# Editing an antibody Fv against 5-hydroxyisourate hydrolase

The target is mammalian 5-hydroxyisourate hydrolase: MESKSSPLTTHVLDTASGLPAQGLCLRLSRLEDLTQQWTELRKSYTDPDGRCPGLLTAGQMKPGIYKLSFDTEAYWMKRGQESFYPYVEVVFTIAKETQKFHVPLLLSPWSYTTYRGS

The starting Fv (chains prefixed H: and L:, each numbered sequentially): VH: EVQLVQSGAEVKKPGESLKISCKGSGYDFAIHFLGWVRQMPGKGLEWMGDIFPLVSFTTYSEKFKVQVTISADKSISTAYLQWSSLKASDTAMYYCARGLDDDGDGFTTQLGYWGQGTLVTVSS VL: DIVMTQTPLSLSVTPGQPASISCRSSQSLSEESAKRYLHWYLQKPGQSPQLLIYKLSNRASGVPDRFSGSGSGTDFTLKISRVEAEDVGVYYCSQSKHLRTTFGQGTKVEIK

Here is the predicted structure of the unmutated complex.
């Protein structure tokens, strides 16, 4: 069961089309305390349902500051659409390694909304 | 616990407007899709559409797209299904429903929570 | 939209005997899609629908283990190993891929 081993998930909806955002490139990074630099943990693409299985496995998660970086300009360019944002980043804190987090994104060319899922 | 409580039964005439409601409690109403399902007398279930209340994003079945309006008022945790001009063929039971949300995105559609239904009867 | 077609539409079962309901989708679902978006509901007489099986094979809370779901591709099956009087009602399969839900026509299960 792929979803049960993933402590961090996302789901992207393209609100201009009303469909899941397929083929959106995203990167997960963790902030290194000592260097204050981002270390990329995963690069992936959303599937036809707008999801990204396997972003992080249970053994990879540790407390810290993370970000999801979405290459939204490339996504919109493929669709013939200009976007106000060259990319979208969502920065969040994981306080406990045993918690599960869902970070959804509602995306349009000129706005985006994210919220902490339950 | 998650609860969905719908407004009471309605008896209407063709041409009248109607707005029925579904009040959600026990969860964060704004970040969960809430859907409407029609069941005509003696017939099966038909998904009509849903709404994500935080930004009022709505999705409709093509069948119902121009027949009804789905809306929500986050401040009172209430979703609505509305007709501008009822027809006799709108006679049905209408359910609101919310996903089980075991994925945590509020986007799920495995409908684990159902309202009690609102019977709408449209006759002359 | 993905059309879900159930067979049979009506089923009369002697208590204690098994029952099987088939659901066919108009488009093939990958194993991953079925494990995420294929669900079954039961509507008992006079009641709201209730979730029975979700994500292909998971039983909803309070659902007895005599209910099981399986399938792949376009063919999905709900099985009741021993039908009891409380199992009467209409069973619906559904899919919810792409945030758009479609239901099968329903299968009415009666005791005979």
């Amino acid at each position: 069961m792929e979803s049960k081993s993933s402590p961090l998930t996302t789901h992207v909806l393209d609100t201009a089309s009303g469909l899941p955002a397929q083929g959106l490139c995203l990167r997960l990074s963790r902030l290194e305390d000592l260097t204050q630099q981002w270390t990329e943990l995963r690069k992936s693409y959303t599937d036809p349902d707008g999801r990204c299985p396997g972003l992080l496995t249970a053994g990879q998660m540790k407390p810290g500051i993370y970000k999801l970086s979405f290459d939204t300009e490339a996504y919109w360019m493929k669709r013939g659409q200009e976007s106000f944002y060259p990319y979208v980043e969502v920065v969040f804190t994981i306080a406990k390694e045993t918690q599960k987090f869902h970070v959804p994104l509602l995306l349009s060319p000129w706005s985006y909304t994210t919220y902490r899922g339950s | 616990e998650v609860q969905l409580v719908q407004s009471g039964a309605e008896v209407k005439k063709p041409g009248e407007s109607l707005k029925i409601s579904c009040k959600g409690s026990g969860y964060d109403f704004a970040i969960h899709f809430l859907g409407w399902v029609r069941q005509m007398p003696g017939k099966g279930l038909e998904w009509m559409g849903d709404i994500f209340p935080l930004v009022s994003f709505t999705t409709y079945s093509e069948k119902f797209k121009v027949q009804v309006t789905i809306s929500a008022d986050k401040s009172i945790s209430t979703a609505y299904l509305q007709w501008s001009s009822l027809k006799a063929s709108d006679t049905a039971m209408y359910y609101c429903a919310r996903g089980l949300d075991d994925d945590g995105d509020g986007f799920t559609t495995q409908l684990g929570y159902w309202g009690q239904g609102t019977l709408v009867t449209v006759s002359s | 939209d993905i059309v879900m077609t159930q067979t049979p539409l009506s089923l009369s079962v002697t208590p204690g005997q098994p029952a099987s309901i088939s659901c066919r989708s108009s488009q093939s679902l990958s194993e991953e899609s079925a494990k995420r978006y294929l669900h079954w509901y039961l509507q008992k007489p006079g009641q709201s629908p209730q979730l029975l099986i979700y994500k292909l094979s998971n039983r909803a809370s309070g659902v007895p283990d005599r209910f099981s779901g399986s399938g792949s591709g376009t063919d999905f099956t709900l099985k009741i190993s021993r039908v009891e009087a409380e199992d009467v009602g209409v069973y619906y399969c559904s899919q919810s891929k792409h945030l758009r839900t479609t239901f099968g026509q329903g299968t009415k299960v009666e005791i005979k």

Every gain, loss and unchanged result described here is a computational estimate rather than a measurement, as are the structures.

## H:Thr59 to Val

Changing H:Thr59 to Val is predicted to improve binding greatly. In CDR-H2, the threonine has no stable contact with the target, and the valine only grazes target Gly18. Swapping a hydroxyl for a methyl keeps the branched shape and may suit a nonpolar edge of the interface, but so slight a contact hardly explains the size of the gain. This mutant becomes the baseline.

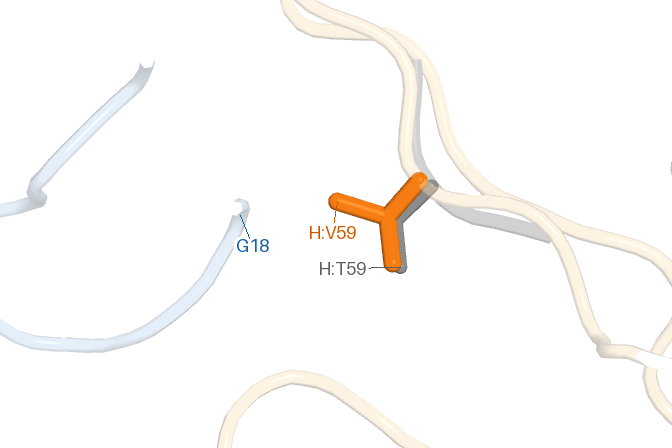
H:Thr59 to Val beside target Gly18, with the old side chain in gray, the new one in orange and the target in blue. Throughout, dashed lines are the polar contacts of just the one model drawn; the text goes by what most predictions agree on, which may be fewer bonds.

## H:Phe57 to Gln

The H:Phe57 to Gln mutant underperforms the baseline in silico. The CDR-H2 ring lies against target Thr15 and Gly18, whereas glutamine just reaches Thr15. Elsewhere, L:Lys97 gains contact with target Leu19, but L:Arg36 and L:Tyr37 lose their packing against target Arg51 and Asp49, respectively. A flexible amide is probably a poor substitute for a broad nonpolar face, and the phenylalanine stays.

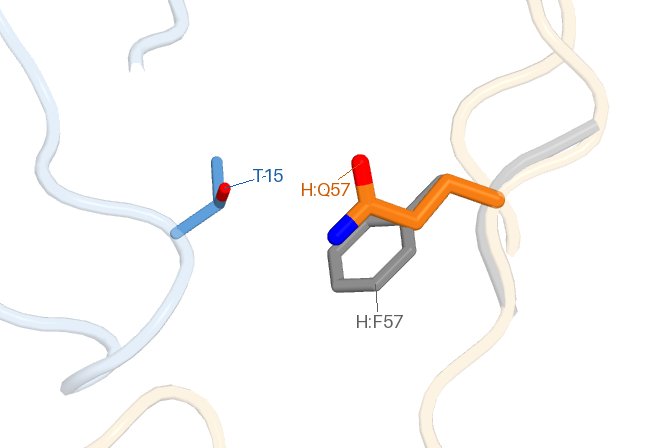
H:Phe57 to Gln near target Thr15, with the old binder superimposed on the new pose.

## L:Lys97 to Thr and L:Arg100 to Tyr

Together, L:Lys97 to Thr and L:Arg100 to Tyr are computed to be strongly unfavorable. In the baseline CDR-L3, the lysine brushes target Asp49 and the arginine hydrogen-bonds to the backbone of target Gly18. Neither replacement keeps a lasting contact. The lost hydrogen bond is a plausible cause, although the pair also removes positive charge and the effects cannot be separated. Both edits are dropped.

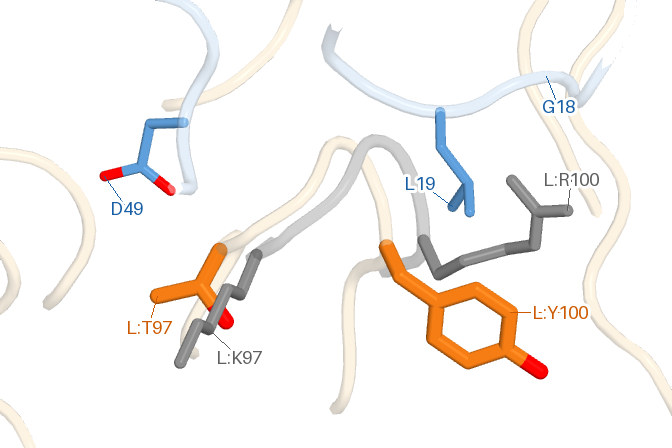
L:Lys97 to Thr and L:Arg100 to Tyr, with target Gly18, Leu19 and Asp49.

## H:Phe107 to Met and L:His98 to Asn

Combining H:Phe107 to Met with L:His98 to Asn gives a mutant that is far superior by the score. The methionine in CDR-H3 meets the same target residues as the ring did: His11, Leu13, Pro104, Leu106 and Tyr115. Its flexibility may let it fit this largely nonpolar patch more comfortably. In CDR-L3, asparagine keeps the histidine's contact with target Leu19 but gives up Pro20.

The charged residues also rearrange. H:Asp103 now packs against target Arg51, and H:Asp105 shifts its packing from target His102 to His11. L:Arg36 trades its salt bridge with target Asp49 for simple packing and no longer sits close to the like charge of Arg51. Neither edit can be credited alone, and both enter the baseline.

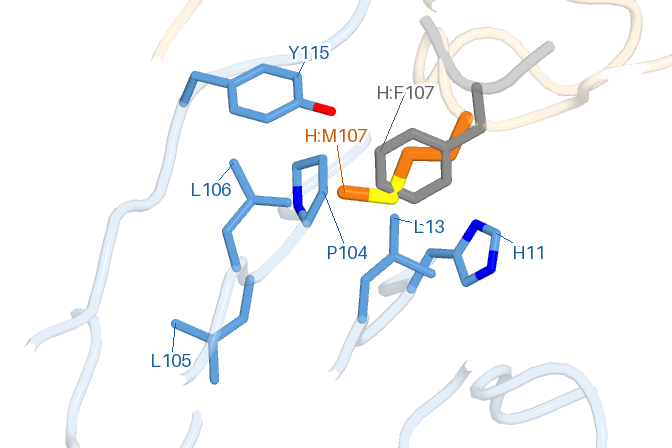
H:Phe107 to Met among target His11, Leu13, Pro104, Leu105, Leu106 and Tyr115.

## H:Phe33 to Trp

Enlarging H:Phe33 to Trp is predicted to destabilize the complex markedly. Either ring at this CDR-H1 position rests on target Leu13, but CDR-H2 now loses packing: H:Leu54 with target Thr113, H:Val55 with Leu106, and H:Phe57 with Leu13. The larger indole may be displacing the neighboring loop. New contacts, including a hydrogen bond from H:Asp101 to target Ser118, apparently fail to compensate, and the baseline stands.

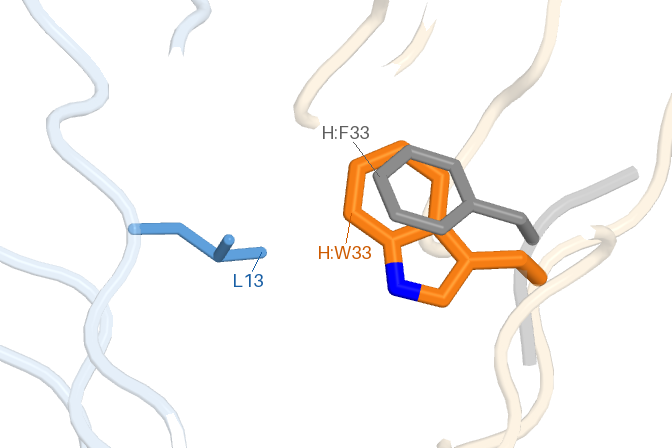
H:Phe33 to Trp next to target Leu13.

## L:Tyr54 to Leu and L:Asn98 to Ile

With L:Tyr54 to Leu and L:Asn98 to Ile, the Fv underperforms badly in silico. Framework position L:54 makes no consistent target contact with either side chain, while the isoleucine leans on target Pro20 in place of Leu19. H:Leu54, H:Val55 and H:Asp103 each lose packing, and L:Arg36 again approaches the positive charge of target Arg51. Either edit could be disturbing the wider interface, and neither is kept.

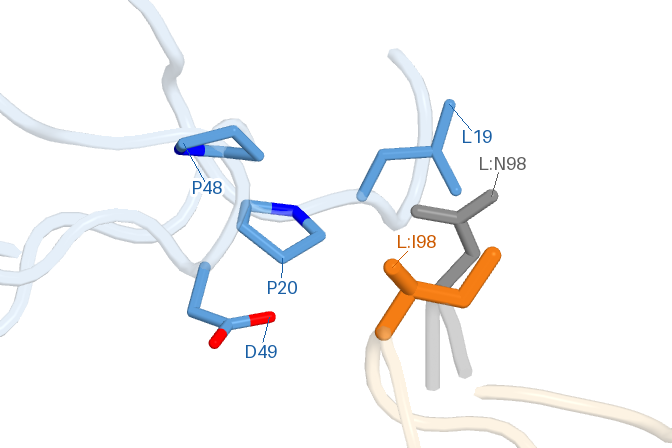
L:Asn98 to Ile, with target Leu19, Pro20, Pro48 and Asp49.

## H:Asp102 to Glu

Lengthening H:Asp102 to Glu is computed to be unfavorable. Neither acid holds a contact with the target from this CDR-H3 position. The visible changes involve L:Arg36, which gains a salt bridge to target Asp49 but also comes close to Arg51. These mixed effects do not clearly explain the result. The aspartate is retained.

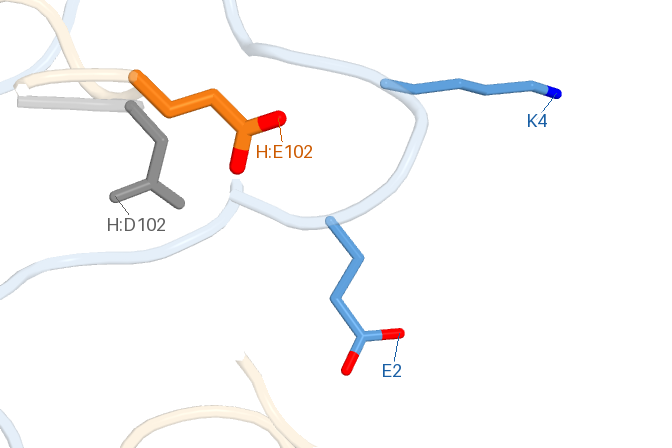
H:Asp102 to Glu, shown with target Glu2 and Lys4.

## H:Phe52 to Trp and L:Asn98 to Met

The mutant carrying H:Phe52 to Trp and L:Asn98 to Met is far inferior by the score. In the baseline, the CDR-H2 phenylalanine sits against target Leu106 and Tyr115, and the asparagine against Leu19. The mutant cannot be placed reliably on the target, so its contacts cannot be read. Crowding by either larger side chain is only a guess, and both edits are discarded.

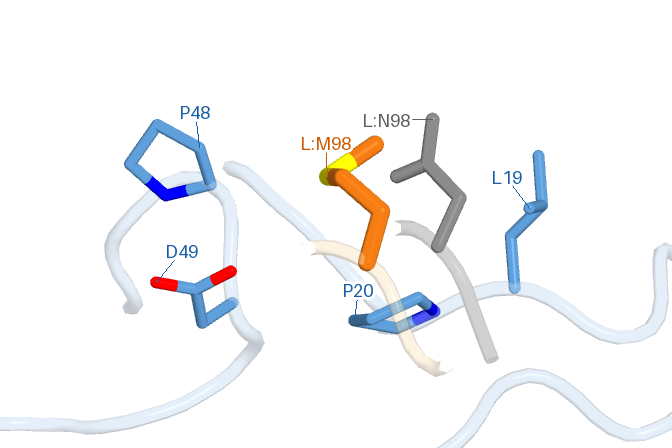
L:Asn98 to Met, with target Leu19, Pro20, Pro48 and Asp49.

## H:Ile31 to Gly and L:Arg36 to Tyr

Pairing H:Ile31 to Gly with L:Arg36 to Tyr is predicted to impair binding. Glycine removes the CDR-H1 side chain that lies on target Tyr115. In CDR-L1, tyrosine preserves neither the arginine's salt bridge to target Asp47 nor its packing against Asp49. The loss of nonpolar contact and the loss of a complementary charge could both matter. The baseline is unchanged.

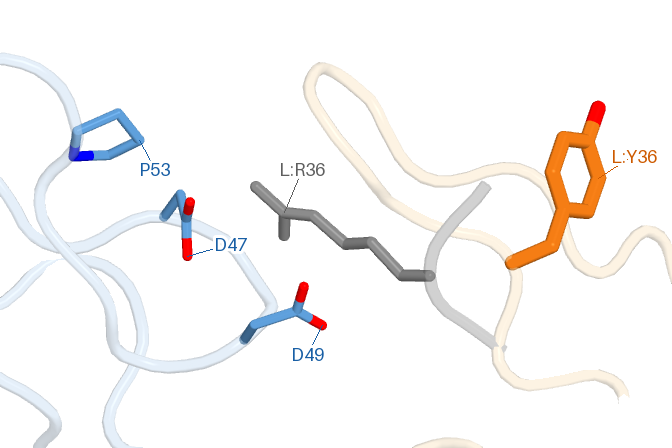
L:Arg36 to Tyr, with target Asp47, Asp49 and Pro53.

## L:Tyr54 to Asn

On its own, L:Tyr54 to Asn underperforms in silico. Neither residue engages the target steadily, yet H:Leu54, H:Val55 and H:Phe57 all lose some packing, and L:Arg36 presses against target Arg51. Similar changes accompany the earlier mutant with leucine here, suggesting that this framework tyrosine supports the binding loops indirectly. It stays in place.

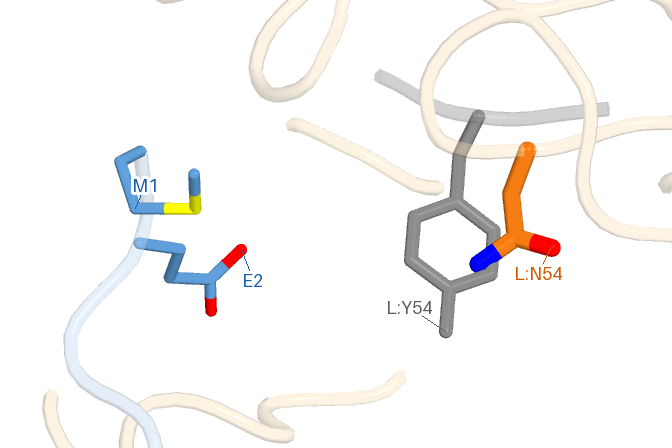
L:Tyr54 to Asn, shown with target Met1 and Glu2.

## L:Leu99 to Tyr

A large destabilization of the complex is predicted for L:Leu99 to Tyr. The tyrosine keeps this CDR-L3 leucine's contacts with target Leu13, Leu19 and Pro20, and adds packing and a hydrogen bond to His11. However, L:Arg100 loses its bond to the backbone of target Gly18. Fitting a bulky, polar-tipped ring into this nonpolar spot may cost more than the new contacts return, and the leucine remains.

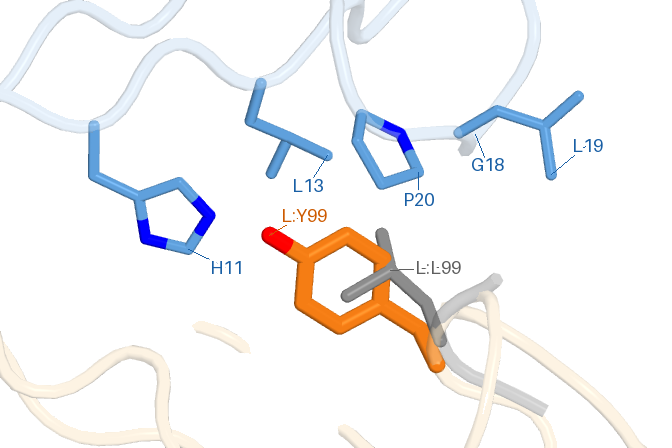
L:Leu99 to Tyr among target His11, Leu13, Gly18, Leu19 and Pro20.

## H:Asp105 to Met

Converting H:Asp105 to Met leaves the mutant inferior by the score. The CDR-H3 aspartate hydrogen-bonds to target His11 and forms a salt bridge with Arg51. Methionine loses both interactions, though it keeps the backbone hydrogen bond to target Tyr115 and spreads across Thr9, Thr10, His11, His102 and Pro104. H:Gly104 also loses its backbone-to-backbone bond with target Ser118. Polar pairing seems to be worth more here than extra packing, and the edit is not adopted.

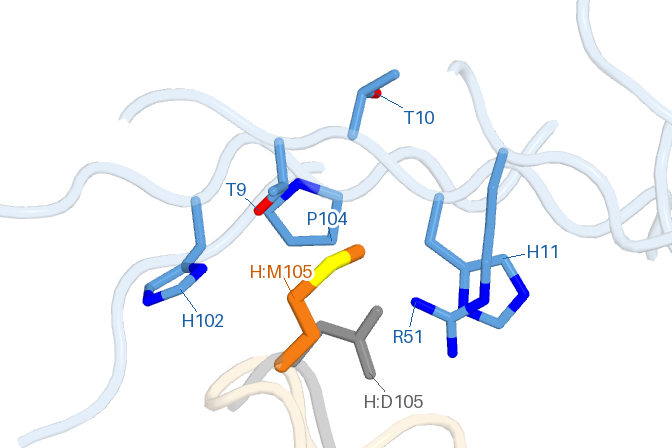
H:Asp105 to Met, with target Thr9, Thr10, His11, Arg51, His102 and Pro104.

## H:Phe57 to Asn

H:Phe57 to Asn is predicted to impair binding severely. In the current baseline, the ring covers target Leu13, Thr15 and Gly18. With asparagine, the modelled complex is too uncertain to assign contacts. Taken with the glutamine mutant, this suggests that the position needs more nonpolar surface than an amide offers. The baseline keeps its phenylalanine.

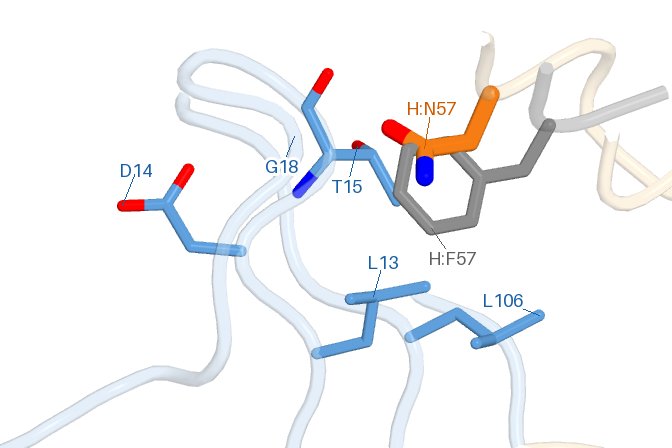
H:Phe57 to Asn, with target Leu13, Asp14, Thr15, Gly18 and Leu106.

## H:Leu54 to Ile and L:Tyr37 to Asp

The combination of H:Leu54 to Ile and L:Tyr37 to Asp is computed to be roughly neutral. The CDR-H2 leucine packs against target Thr113 and Tyr115, whereas isoleucine only skims Leu106 and Thr113. In CDR-L1, the tyrosine's hydrogen bond and packing with target Asp49 give way to a close approach of negative charges.

Those apparent losses may be offset elsewhere: H:Asp103 gains a backbone hydrogen bond to target His102, and L:Arg36 switches its salt bridge from target Asp47 to Asp49. The contacts do not settle the matter, and neither edit is carried forward.

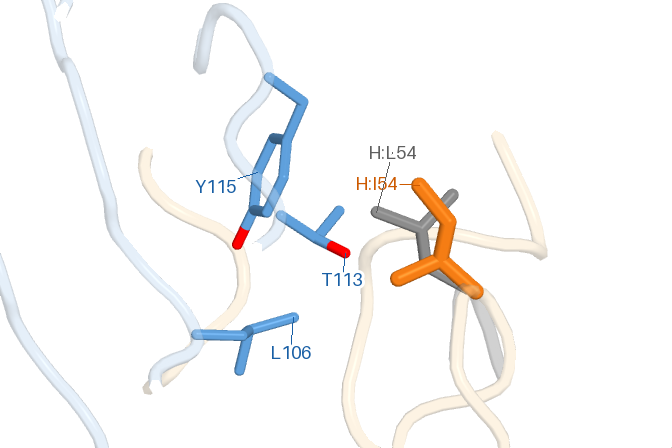
H:Leu54 to Ile near target Leu106, Thr113 and Tyr115.

## The best design

The best design carries H:Thr59 to Val, H:Phe107 to Met and L:His98 to Asn. It far outperforms the starting Fv in silico, and its interface is predicted with confidence.

Its sequence is: VH: EVQLVQSGAEVKKPGESLKISCKGSGYDFAIHFLGWVRQMPGKGLEWMGDIFPLVSFTVYSEKFKVQVTISADKSISTAYLQWSSLKASDTAMYYCARGLDDDGDGMTTQLGYWGQGTLVTVSS VL: DIVMTQTPLSLSVTPGQPASISCRSSQSLSEESAKRYLHWYLQKPGQSPQLLIYKLSNRASGVPDRFSGSGSGTDFTLKISRVEAEDVGVYYCSQSKNLRTTFGQGTKVEIK

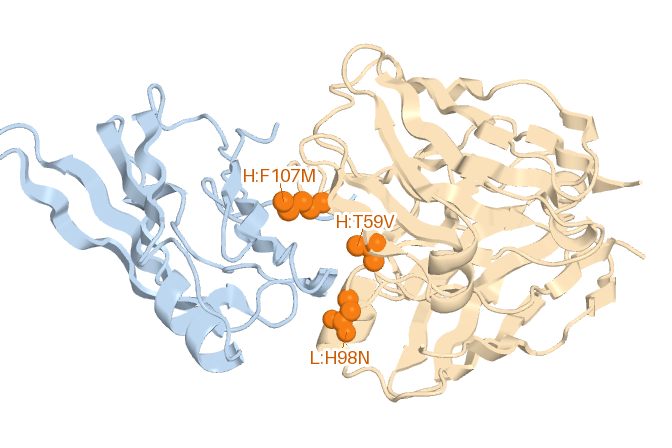
The whole final complex, with the target in pale blue, the binder in pale orange and the side chains that differ from the start as orange spheres.

## What this target wants from a binder

The predictions favor well-fitted nonpolar side chains over target Leu13, Leu19, Leu106 and Tyr115. These come from phenylalanines at H:33, H:52 and H:57, along with H:Ile31, H:Leu54, H:Val55, H:Met107 and L:Leu99. Valine is favored at H:59 on the rim, while H:Met107 and L:Asn98 are supported only as a pair.

Around this core, the models favor specific polar partners. H:Asp103 and H:Asp105 answer target Arg51, and H:Asp105 also bonds to His11. L:Arg36 pairs with target Asp47 and L:Arg100 with the Gly18 backbone, though neither is tested alone.

The predictions argue against amides at H:57, larger rings at H:33 or L:99, and trading the charge of H:Asp105 for packing. They also favor keeping L:Tyr54 and H:Asp102, which appear to matter without holding any target contact.